# Designing a minibinder for ribosomal protein uL18

The target is large ribosomal subunit protein uL18 from Methanococcus maripaludis.

Target sequence: MAMNAKFRVPFRRRREGKTDFRQRLGLLLSGKPRLVARKSLNNVTAQLMAYDEKGDVVLVSAHSKELVKMGYKGHCGNLPAAYLTGLLLGAKAVKEDVKEAVLDKGLHRATKGAAIFAVLKGALDAGMDIPHGDKIIADEERLNGTHVKNYAESLKEDADAYKKQFSKYLEKGLNPEDLPEHVEELKEKILNL

Starting binder: MEFTEEEFDAVEESDDAYNAAVQRMLDEAQAELDELDVDGGEAFDQAFDDYMDAFFDALYERQ

Structure prediction before any mutation:
Amino acid sequence: MAMNAKFRVPFRRRREGKTDFRQRLGLLLSGKPRLVARKSLNNVTAQLMAYDEKGDVVLVSAHSKELVKMGYKGHCGNLPAAYLTGLLLGAKAVKEDVKEAVLDKGLHRATKGAAIFAVLKGALDAGMDIPHGDKIIADEERLNGTHVKNYAESLKEDADAYKKQFSKYLEKGLNPEDLPEHVEELKEKILNL
Amino acid sequence: MEFTEEEFDAVEESDDAYNAAVQRMLDEAQAELDELDVDGGEAFDQAFDDYMDAFFDALYERQ
């Protein structure tokens, strides 16, 4: 359906909460904050939130643009960025003695769900304890950028395709083949904060 | 929504100020959708993402 400004779904979840009430009640009774992750076209945002009568309360937050300030040269909306943002969130959380959370898949769709699992892996690697299913962790090659490296190596014999595909990496002074080492550098910076 | 230079400085220096700024953006996105009586799914996510992206763009461009 094309976008239509006149057609909107009622905001029942906030006012009545009937369909999600049972799940929210379980989260409230656990006493643990919720890990929420959002991926836009350009960025990743992650929070640990507590429920309060008047709405969600942010306990810890991280945004992928913070990675750029730390020297990250990759795309801020890809899976390595989601992983590093989750790692940053977890590092901040552990510093504030917030070591436990539950994953909130909330309003995410399947494709955005891949980013939430990358954020989850980052938070776990930072030392958080977050219950999760057996097979939810994204392929490590996609989280550390090895998939990008392998693709770049597959294009080496086609210089035009290589430059076209990786122009943004090259503009920032990062060879796509070096992305996994670059991600590891950022990971070490985050863990030593 | 606007942030003063003093608020931007505080966000870079304090986790409490950072979290407060994020909380303010979250609350504002929710208040906008509550007034419109619209399901907050994708519309809320987009409004909050837009606030967050604009905030961090401004923070790191102001020097």

Every structure and binding outcome here is a computed prediction, not a measurement.

## Trial 1: aspartate 37 to leucine, aspartate 39 to valine

What happens when two acids in a binder loop become hydrophobic? Predicted binding is reduced. Neither design docks convincingly, so contacts cannot explain why. The starting design remains the baseline.

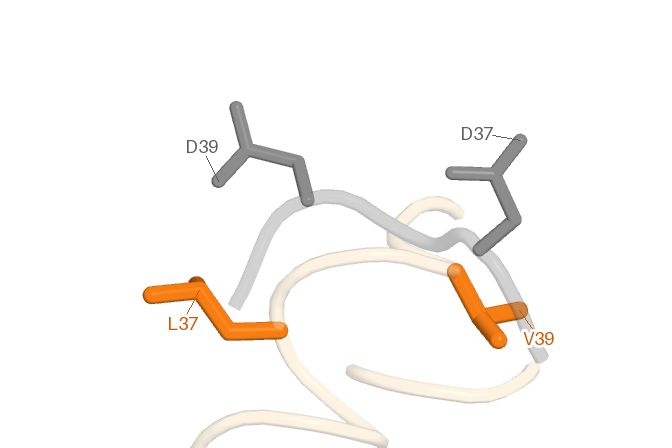
Aspartate 37 to leucine and aspartate 39 to valine, with old side chains gray, new ones orange, and no target residues (blue elsewhere) close enough to draw. Dashes in these pictures mark polar contacts in a single prediction; the description keeps to bonds found in a majority of the models.

## Trial 2: aspartate 15 to asparagine, glutamate 42 to glutamine, aspartate 45 to glutamine

Does neutralizing three acids in the binder's second and third helices matter? Predicted binding is essentially unchanged. The binder's placement is still uncertain, and the baseline stays.

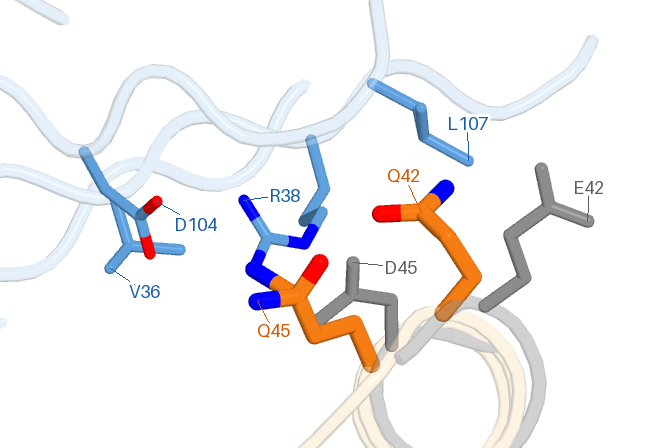
Glutamate 42 to glutamine and aspartate 45 to glutamine, with target Val36, Arg38, Asp104 and Leu107.

## Trial 3: glutamate 42 to aspartate, tyrosine 60 to tryptophan

What about a shorter acid and a larger ring in the third helix? Predicted binding is probably reduced, and both replacements are dropped. Without a reliable pose, the cause is unknown.

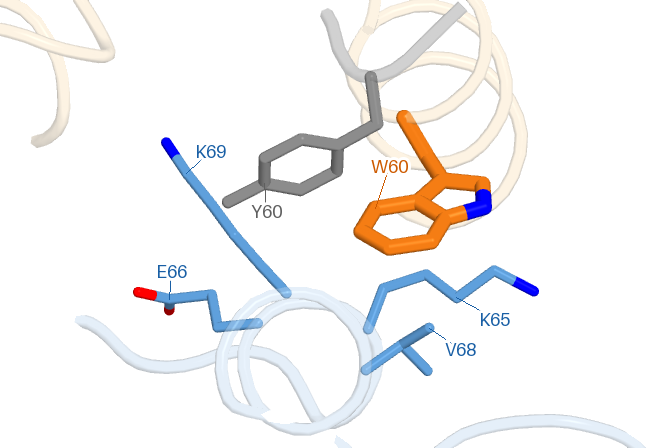
Tyrosine 60 to tryptophan, with target Lys65, Glu66, Val68 and Lys69.

## Trial 4: aspartate 15 to glutamate, aspartate 27 to arginine, glutamate 42 to aspartate

Suppose the second helix gets a longer acid and a charge reversal, and the third a shorter acid? Predicted binding is improved, making this the baseline.

A well-defined pose emerges, in which binder Glu15 lies against target Lys92 and forms a salt bridge, a pairing of opposite charges. Glutamate's extra reach may help. Binder Arg27 and Asp42 make no lasting target contact, but the trial cannot separate the three replacements.

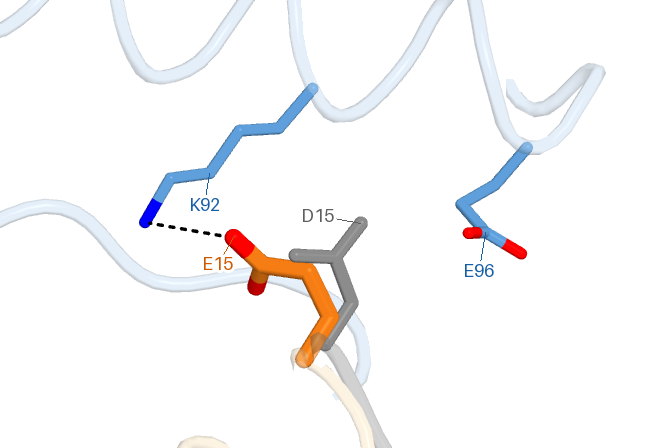
Aspartate 15 to glutamate, with target Lys92 and Glu96.

## Trial 5: aspartate 53 to glutamate, tyrosine 60 to phenylalanine

How does the third helix respond to lengthening an acid and removing a ring's hydroxyl? Predicted binding is greatly improved, and both replacements join the baseline.

Binder Asp53 hydrogen-bonds to target Ser40 and His63, whereas Glu53 bonds to Asn42 and Asn43 in a target loop. The ring at position 60 keeps target Lys65 and Lys69 but trades Glu66 for Val68, a plausibly better match for nonpolar phenylalanine. The pose also shifts, bringing binder Asn19 against target Val58 and the Ser61 backbone. Neither replacement can take sole credit.

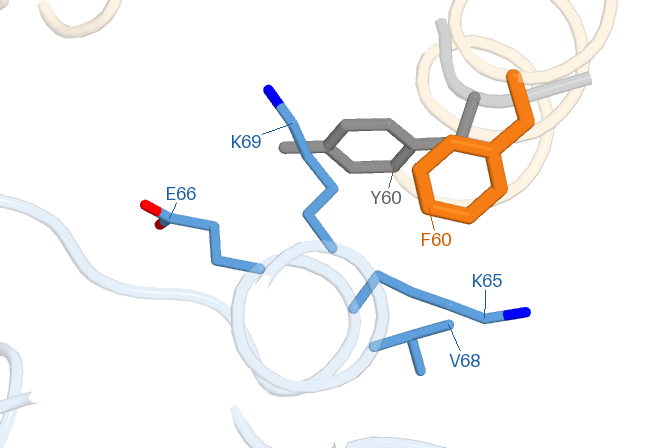
Tyrosine 60 to phenylalanine, with target Lys65, Glu66, Val68 and Lys69.

## Trial 6: tyrosine 18 to phenylalanine, valine 22 to phenylalanine, glutamate 53 to aspartate

What if two phenylalanines enter the second helix while position 53 reverts? Predicted binding is sharply reduced, so the baseline stands.

In the baseline, binder Tyr18 and Val22 rest on target Ser61, and the tyrosine hydrogen-bonds to target Glu66. The variant has no dependable pose. The missing hydroxyl, the bulk at position 22 and the shorter acid could each contribute.

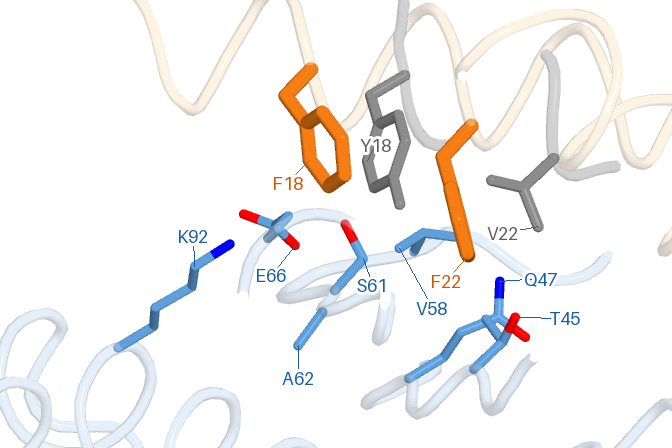
Tyrosine 18 to phenylalanine and valine 22 to phenylalanine, with target residues including Gln47, Val58, Ser61 and Glu66.

## Trial 7: glutamate 53 to aspartate

What does that third-helix reversion do alone? It reduces predicted binding, and glutamate stays.

Binder Asp53 keeps the hydrogen bond to target Asn43, loses Asn42, and pairs with target Lys65 in a shifted pose. New contacts at the binder's N-terminus do not compensate. The longer acid seems better able to reach both asparagines.

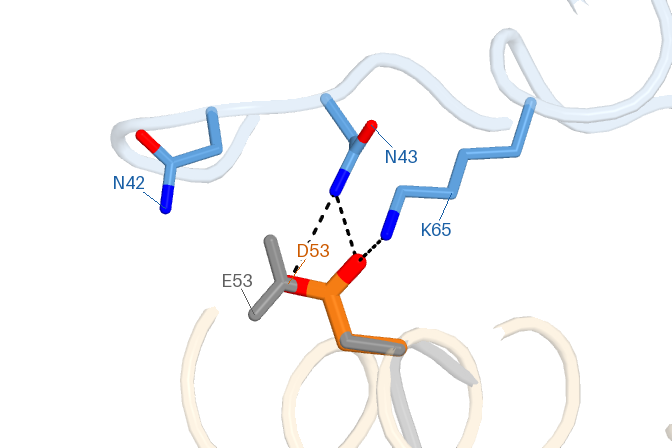
Glutamate 53 to aspartate, with target Asn42, Asn43 and Lys65.

## Trial 8: tyrosine 18 to lysine, glutamine 46 to lysine

How do lysines fare in the second and third helices? Predicted binding is greatly reduced, and neither is kept.

The pose moves. Binder Lys18 forms a salt bridge with target Glu66, but gives up the ring's packing and sits near target Lys92, which may repel it. Binder Lys46 loses glutamine's hold on target Ser40 and the Leu41 backbone. A new salt bridge need not repay what it displaces.

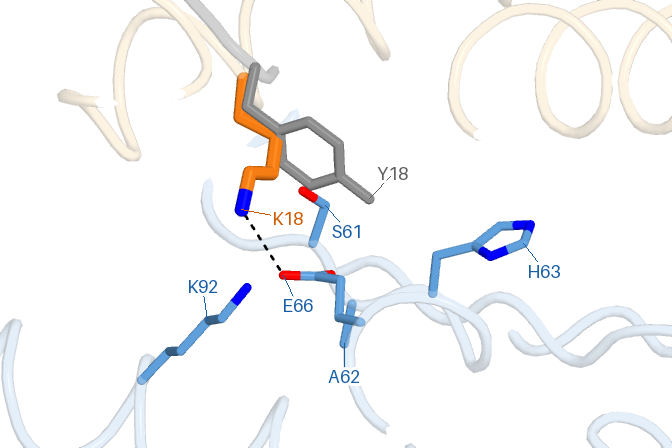
Tyrosine 18 to lysine, with target residues including Ser61, Glu66 and Lys92.

## Trial 9: glycine 41 to glutamate, aspartate 45 to asparagine

What follows from adding one acid and neutralizing another early in the third helix? Predicted binding is slightly improved, and both replacements carry forward.

Binder Asn45 hydrogen-bonds to target Arg38 and stays against it, replacing aspartate's salt bridges to target Arg38 and Lys112. Position 41 has no persistent target contact either way. Glutamate may steady the helix better than flexible glycine, but the contacts alone do not explain the gain.

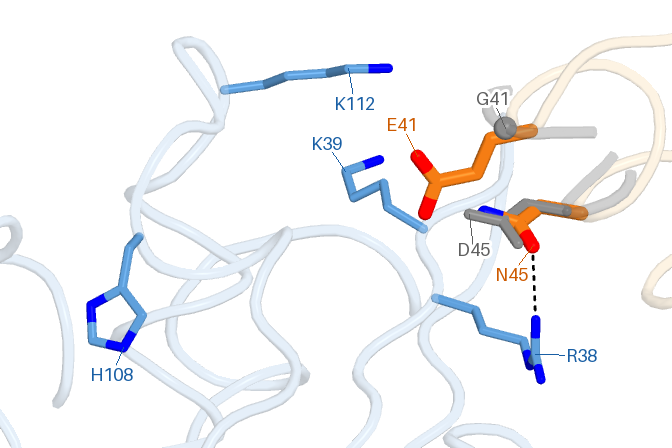
Glycine 41 to glutamate and aspartate 45 to asparagine, with target Arg38, Lys39, His108 and Lys112.

## Trial 10: alanine 10 to tyrosine

Does a large ring in the first helix make a difference? Predicted binding is slightly reduced, so alanine stays. Neither residue consistently meets the target, and binder Asp16 even gains a salt bridge to target Arg24, leaving the decline unexplained.

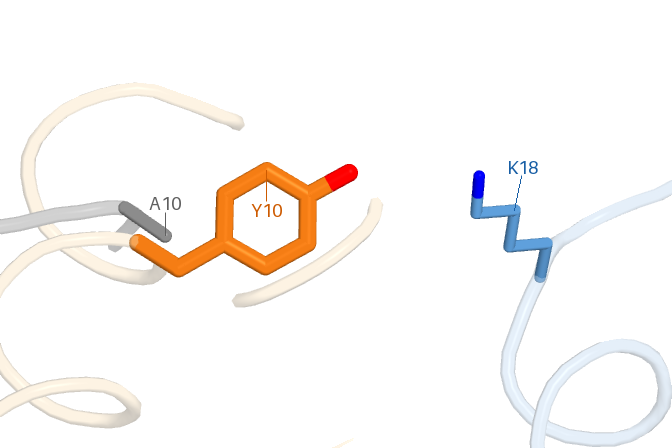
Alanine 10 to tyrosine, with target Lys18.

## Trial 11: valine 22 to serine, valine 38 to leucine, aspartate 50 to lysine

What comes of a hydroxyl in the second helix, a larger loop residue and a charge reversal in the third helix? Together they reduce predicted binding and are discarded.

Binder Ser22 hydrogen-bonds to target Gln47 instead of resting on Ser61, and binder Gln23 loses its bond to the target's Asp56 backbone. Positions 38 and 50 stay out of the interface, which points toward position 22 without isolating it.

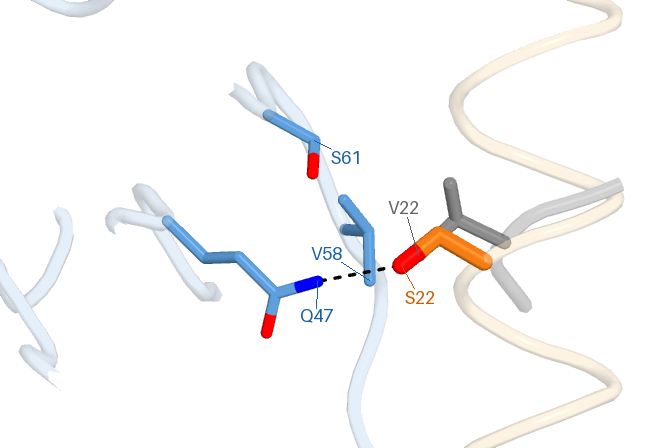
Valine 22 to serine, with target Gln47, Val58 and Ser61.

## Trial 12: leucine 26 to serine

What if this second-helix leucine becomes small and polar? Predicted binding is reduced, and leucine is retained.

Binder Leu26 only grazes target Arg38, Gln47, Met49 and Val58, but serine makes no stable contact at all. Binder Asn19 also loses its packing against target Val58. Even loose hydrophobic cover over these target strands appears useful.

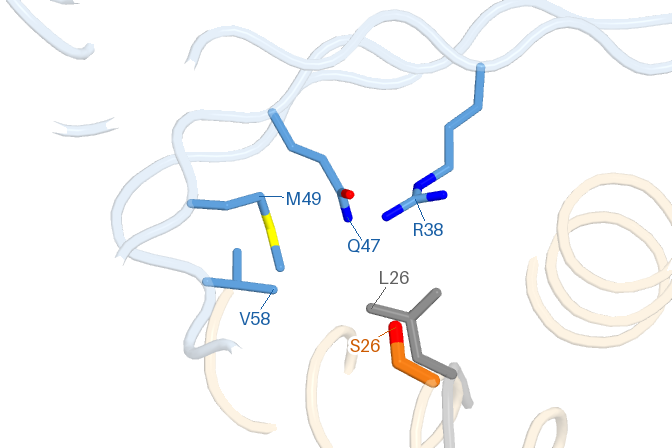
Leucine 26 to serine, with target Arg38, Gln47, Met49 and Val58.

## Trial 13: glutamate 12 to leucine, valine 22 to serine

How does serine at position 22 fare alongside a first-helix leucine? Predicted binding is again reduced, leaving the baseline in place.

Binder Leu12 merely brushes target Lys69, where glutamate forms a salt bridge. Binder Ser22 once more trades target Ser61 for Gln47, and binder Gln23 lets go of target Asp56. The repeat suggests that valine's packing is worth more than serine's hydrogen bond, though neither trial tests it alone.

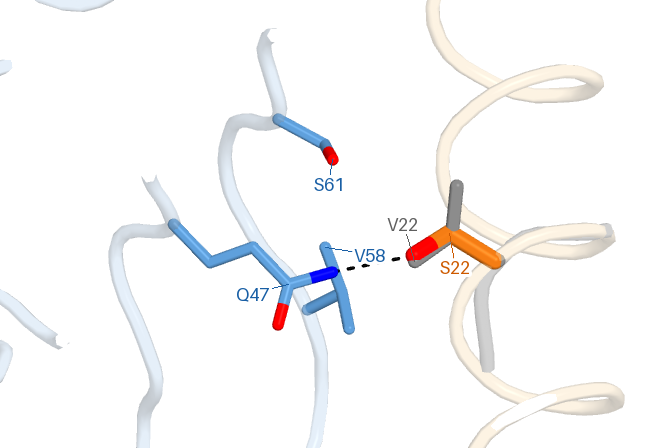
Valine 22 to serine, with the old binder overlaid on the new pose beside target Gln47, Val58 and Ser61.

## Trial 14: glutamate 15 to tyrosine

What happens when a ring takes the place of this second-helix acid? Predicted binding is about unchanged, and the baseline keeps glutamate.

Binder Tyr15 lies against target Lys92 and Glu96. The salt bridge to that lysine disappears, but so does a close approach between like charges at target Glu66. These effects may roughly cancel.

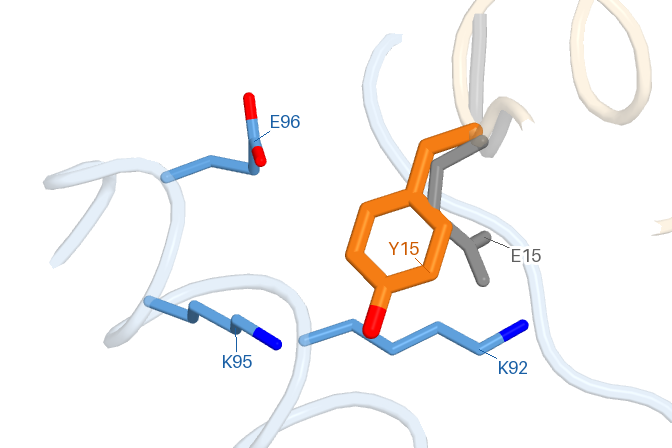
Glutamate 15 to tyrosine, with target Lys92, Lys95 and Glu96.

## Trial 15: phenylalanine 44 to glutamate

And the opposite exchange, ring to acid, in the third helix? Predicted binding is greatly reduced, so phenylalanine stays.

Binder Phe44 only skims target Arg38. Its replacement forms a salt bridge with target Arg15 in an altered pose, where binder Glu12 loses its bridge to target Lys69 and binder Glu15 its packing against target Lys92. The charge may draw the binder out of position, or the ring may support the binder's own fold.

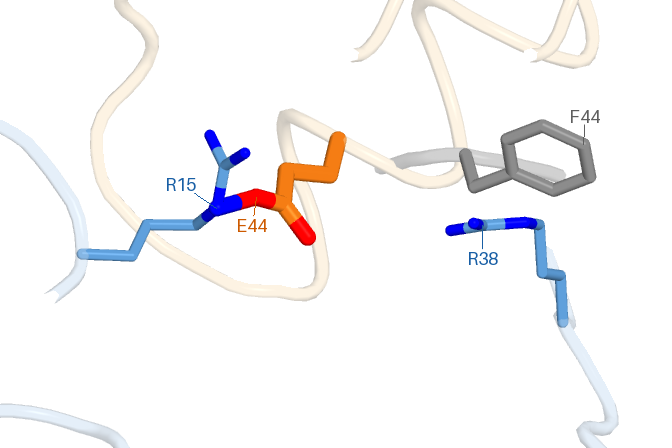
Phenylalanine 44 to glutamate, with target Arg15 and Arg38.

## Trial 16: serine 14 to glutamine, phenylalanine 48 to arginine

What do a longer loop residue and a positive charge in the third helix bring? Predicted binding is strongly reduced, and both are dropped.

The variant cannot be placed reliably. In the baseline, binder Ser14 has no regular target partner, while Phe48 lies on target Arg38 and Thr45. Putting arginine against arginine is the likelier cause, though it is not isolated.

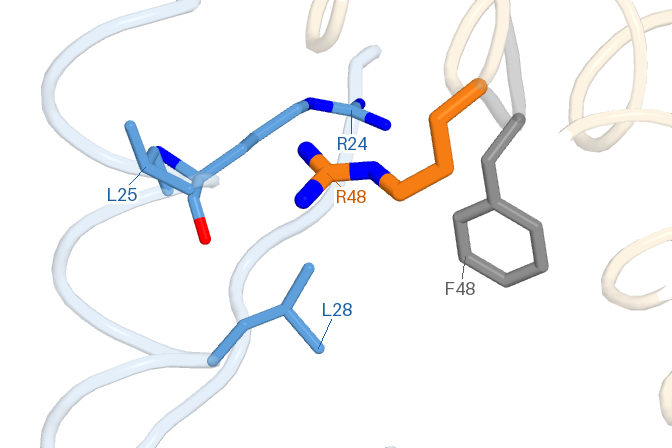
Phenylalanine 48 to arginine, with the old binder overlaid on the new pose beside target Arg24, Leu25 and Leu28.

## Trial 17: asparagine 19 to serine, phenylalanine 48 to tyrosine, phenylalanine 56 to tryptophan

Suppose a polar residue shrinks in the second helix while two rings grow in the third? Predicted binding is greatly reduced, and the baseline holds.

No clear pose remains. In the baseline, binder Asn19 bonds to the target backbone at Leu59 and Ser61, and binder Phe56 sits against target His63, Lys65 and Glu66. Serine may be too short, or either new ring may fit poorly.

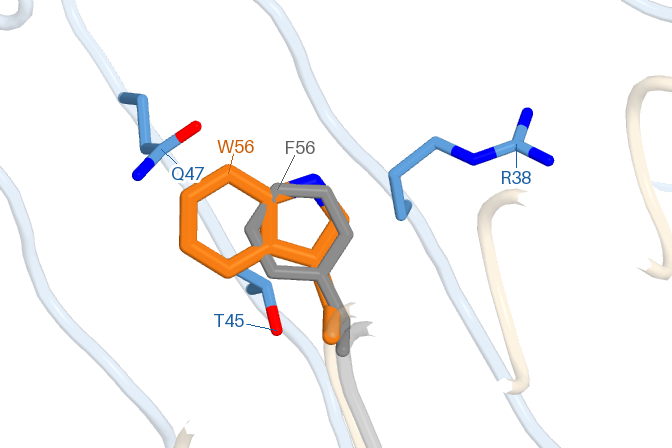
Phenylalanine 56 to tryptophan, with the old binder overlaid on the new pose beside target Arg38, Thr45 and Gln47.

## Trial 18: alanine 58 to arginine

Does a long, positive side chain late in the third helix matter? Predicted binding is slightly improved, and the replacement is kept.

Neither residue holds a contact with the target. Elsewhere, binder Phe60 gains packing against target Lys65, while binder Glu12 loses its bridge to target Lys69. The benefit is presumably indirect.

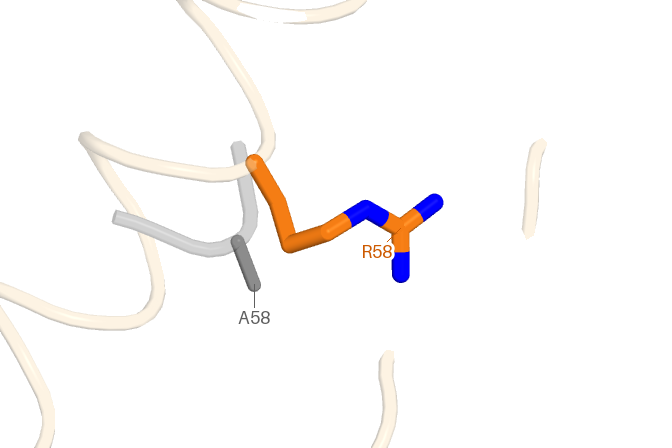
Alanine 58 to arginine, with no target residue close enough to draw.

## The final design

The best design comes from trial 18, with a confidently modelled interface and predicted binding far above the start. Its new residues are Glu15, Arg27, Glu41, Asp42, Asn45, Glu53, Arg58 and Phe60.

Final sequence: MEFTEEEFDAVEESEDAYNAAVQRMLREAQAELDELDVDGEDAFNQAFDDYMEAFFDRLFERQ

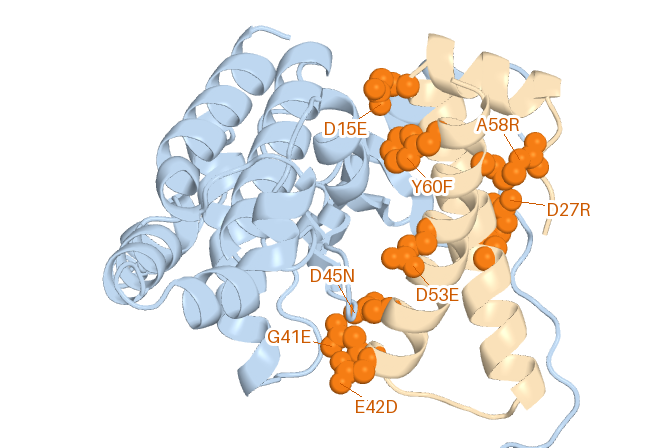
The final complex, with the target pale blue, the binder pale orange, and side chains that differ from the start as orange spheres.

## What this target wants from a binder

The predictions favor an interface carried by the binder's second and third helices. Along the third, phenylalanines supply the packing: Phe48 on target Arg38 and Thr45, Phe56 on target His63, Lys65 and Glu66, and Phe60 on target Lys65, Val68 and Lys69. Although many of these partners are charged, their carbon chains offer surfaces for a ring. Polar binder residues Asn45, Gln46, Asp49 and Glu53 hydrogen-bond to target Arg38 and the loop from Ser40 to Asn43. At position 53, glutamate is favored over aspartate in a direct comparison.

On the second helix, the favored design has Tyr18 packing against and bonding to target Glu66, the amides of Asn19 and Gln23 reaching the target's strand backbone, and hydrophobic Val22 and Leu26. Position 15, beside target Lys92, accepts glutamate or tyrosine.

The predictions argue against serine at binder position 26 and glutamate at 44, even though the original residues touch the target only lightly. With less certainty, because the replacements come in groups, they also disfavor positive charges at binder positions 18, 46 and 48, serine or phenylalanine at 22, and larger rings at 48 and 56. An added salt bridge or hydrogen bond is no guarantee of better predicted binding when it costs existing packing.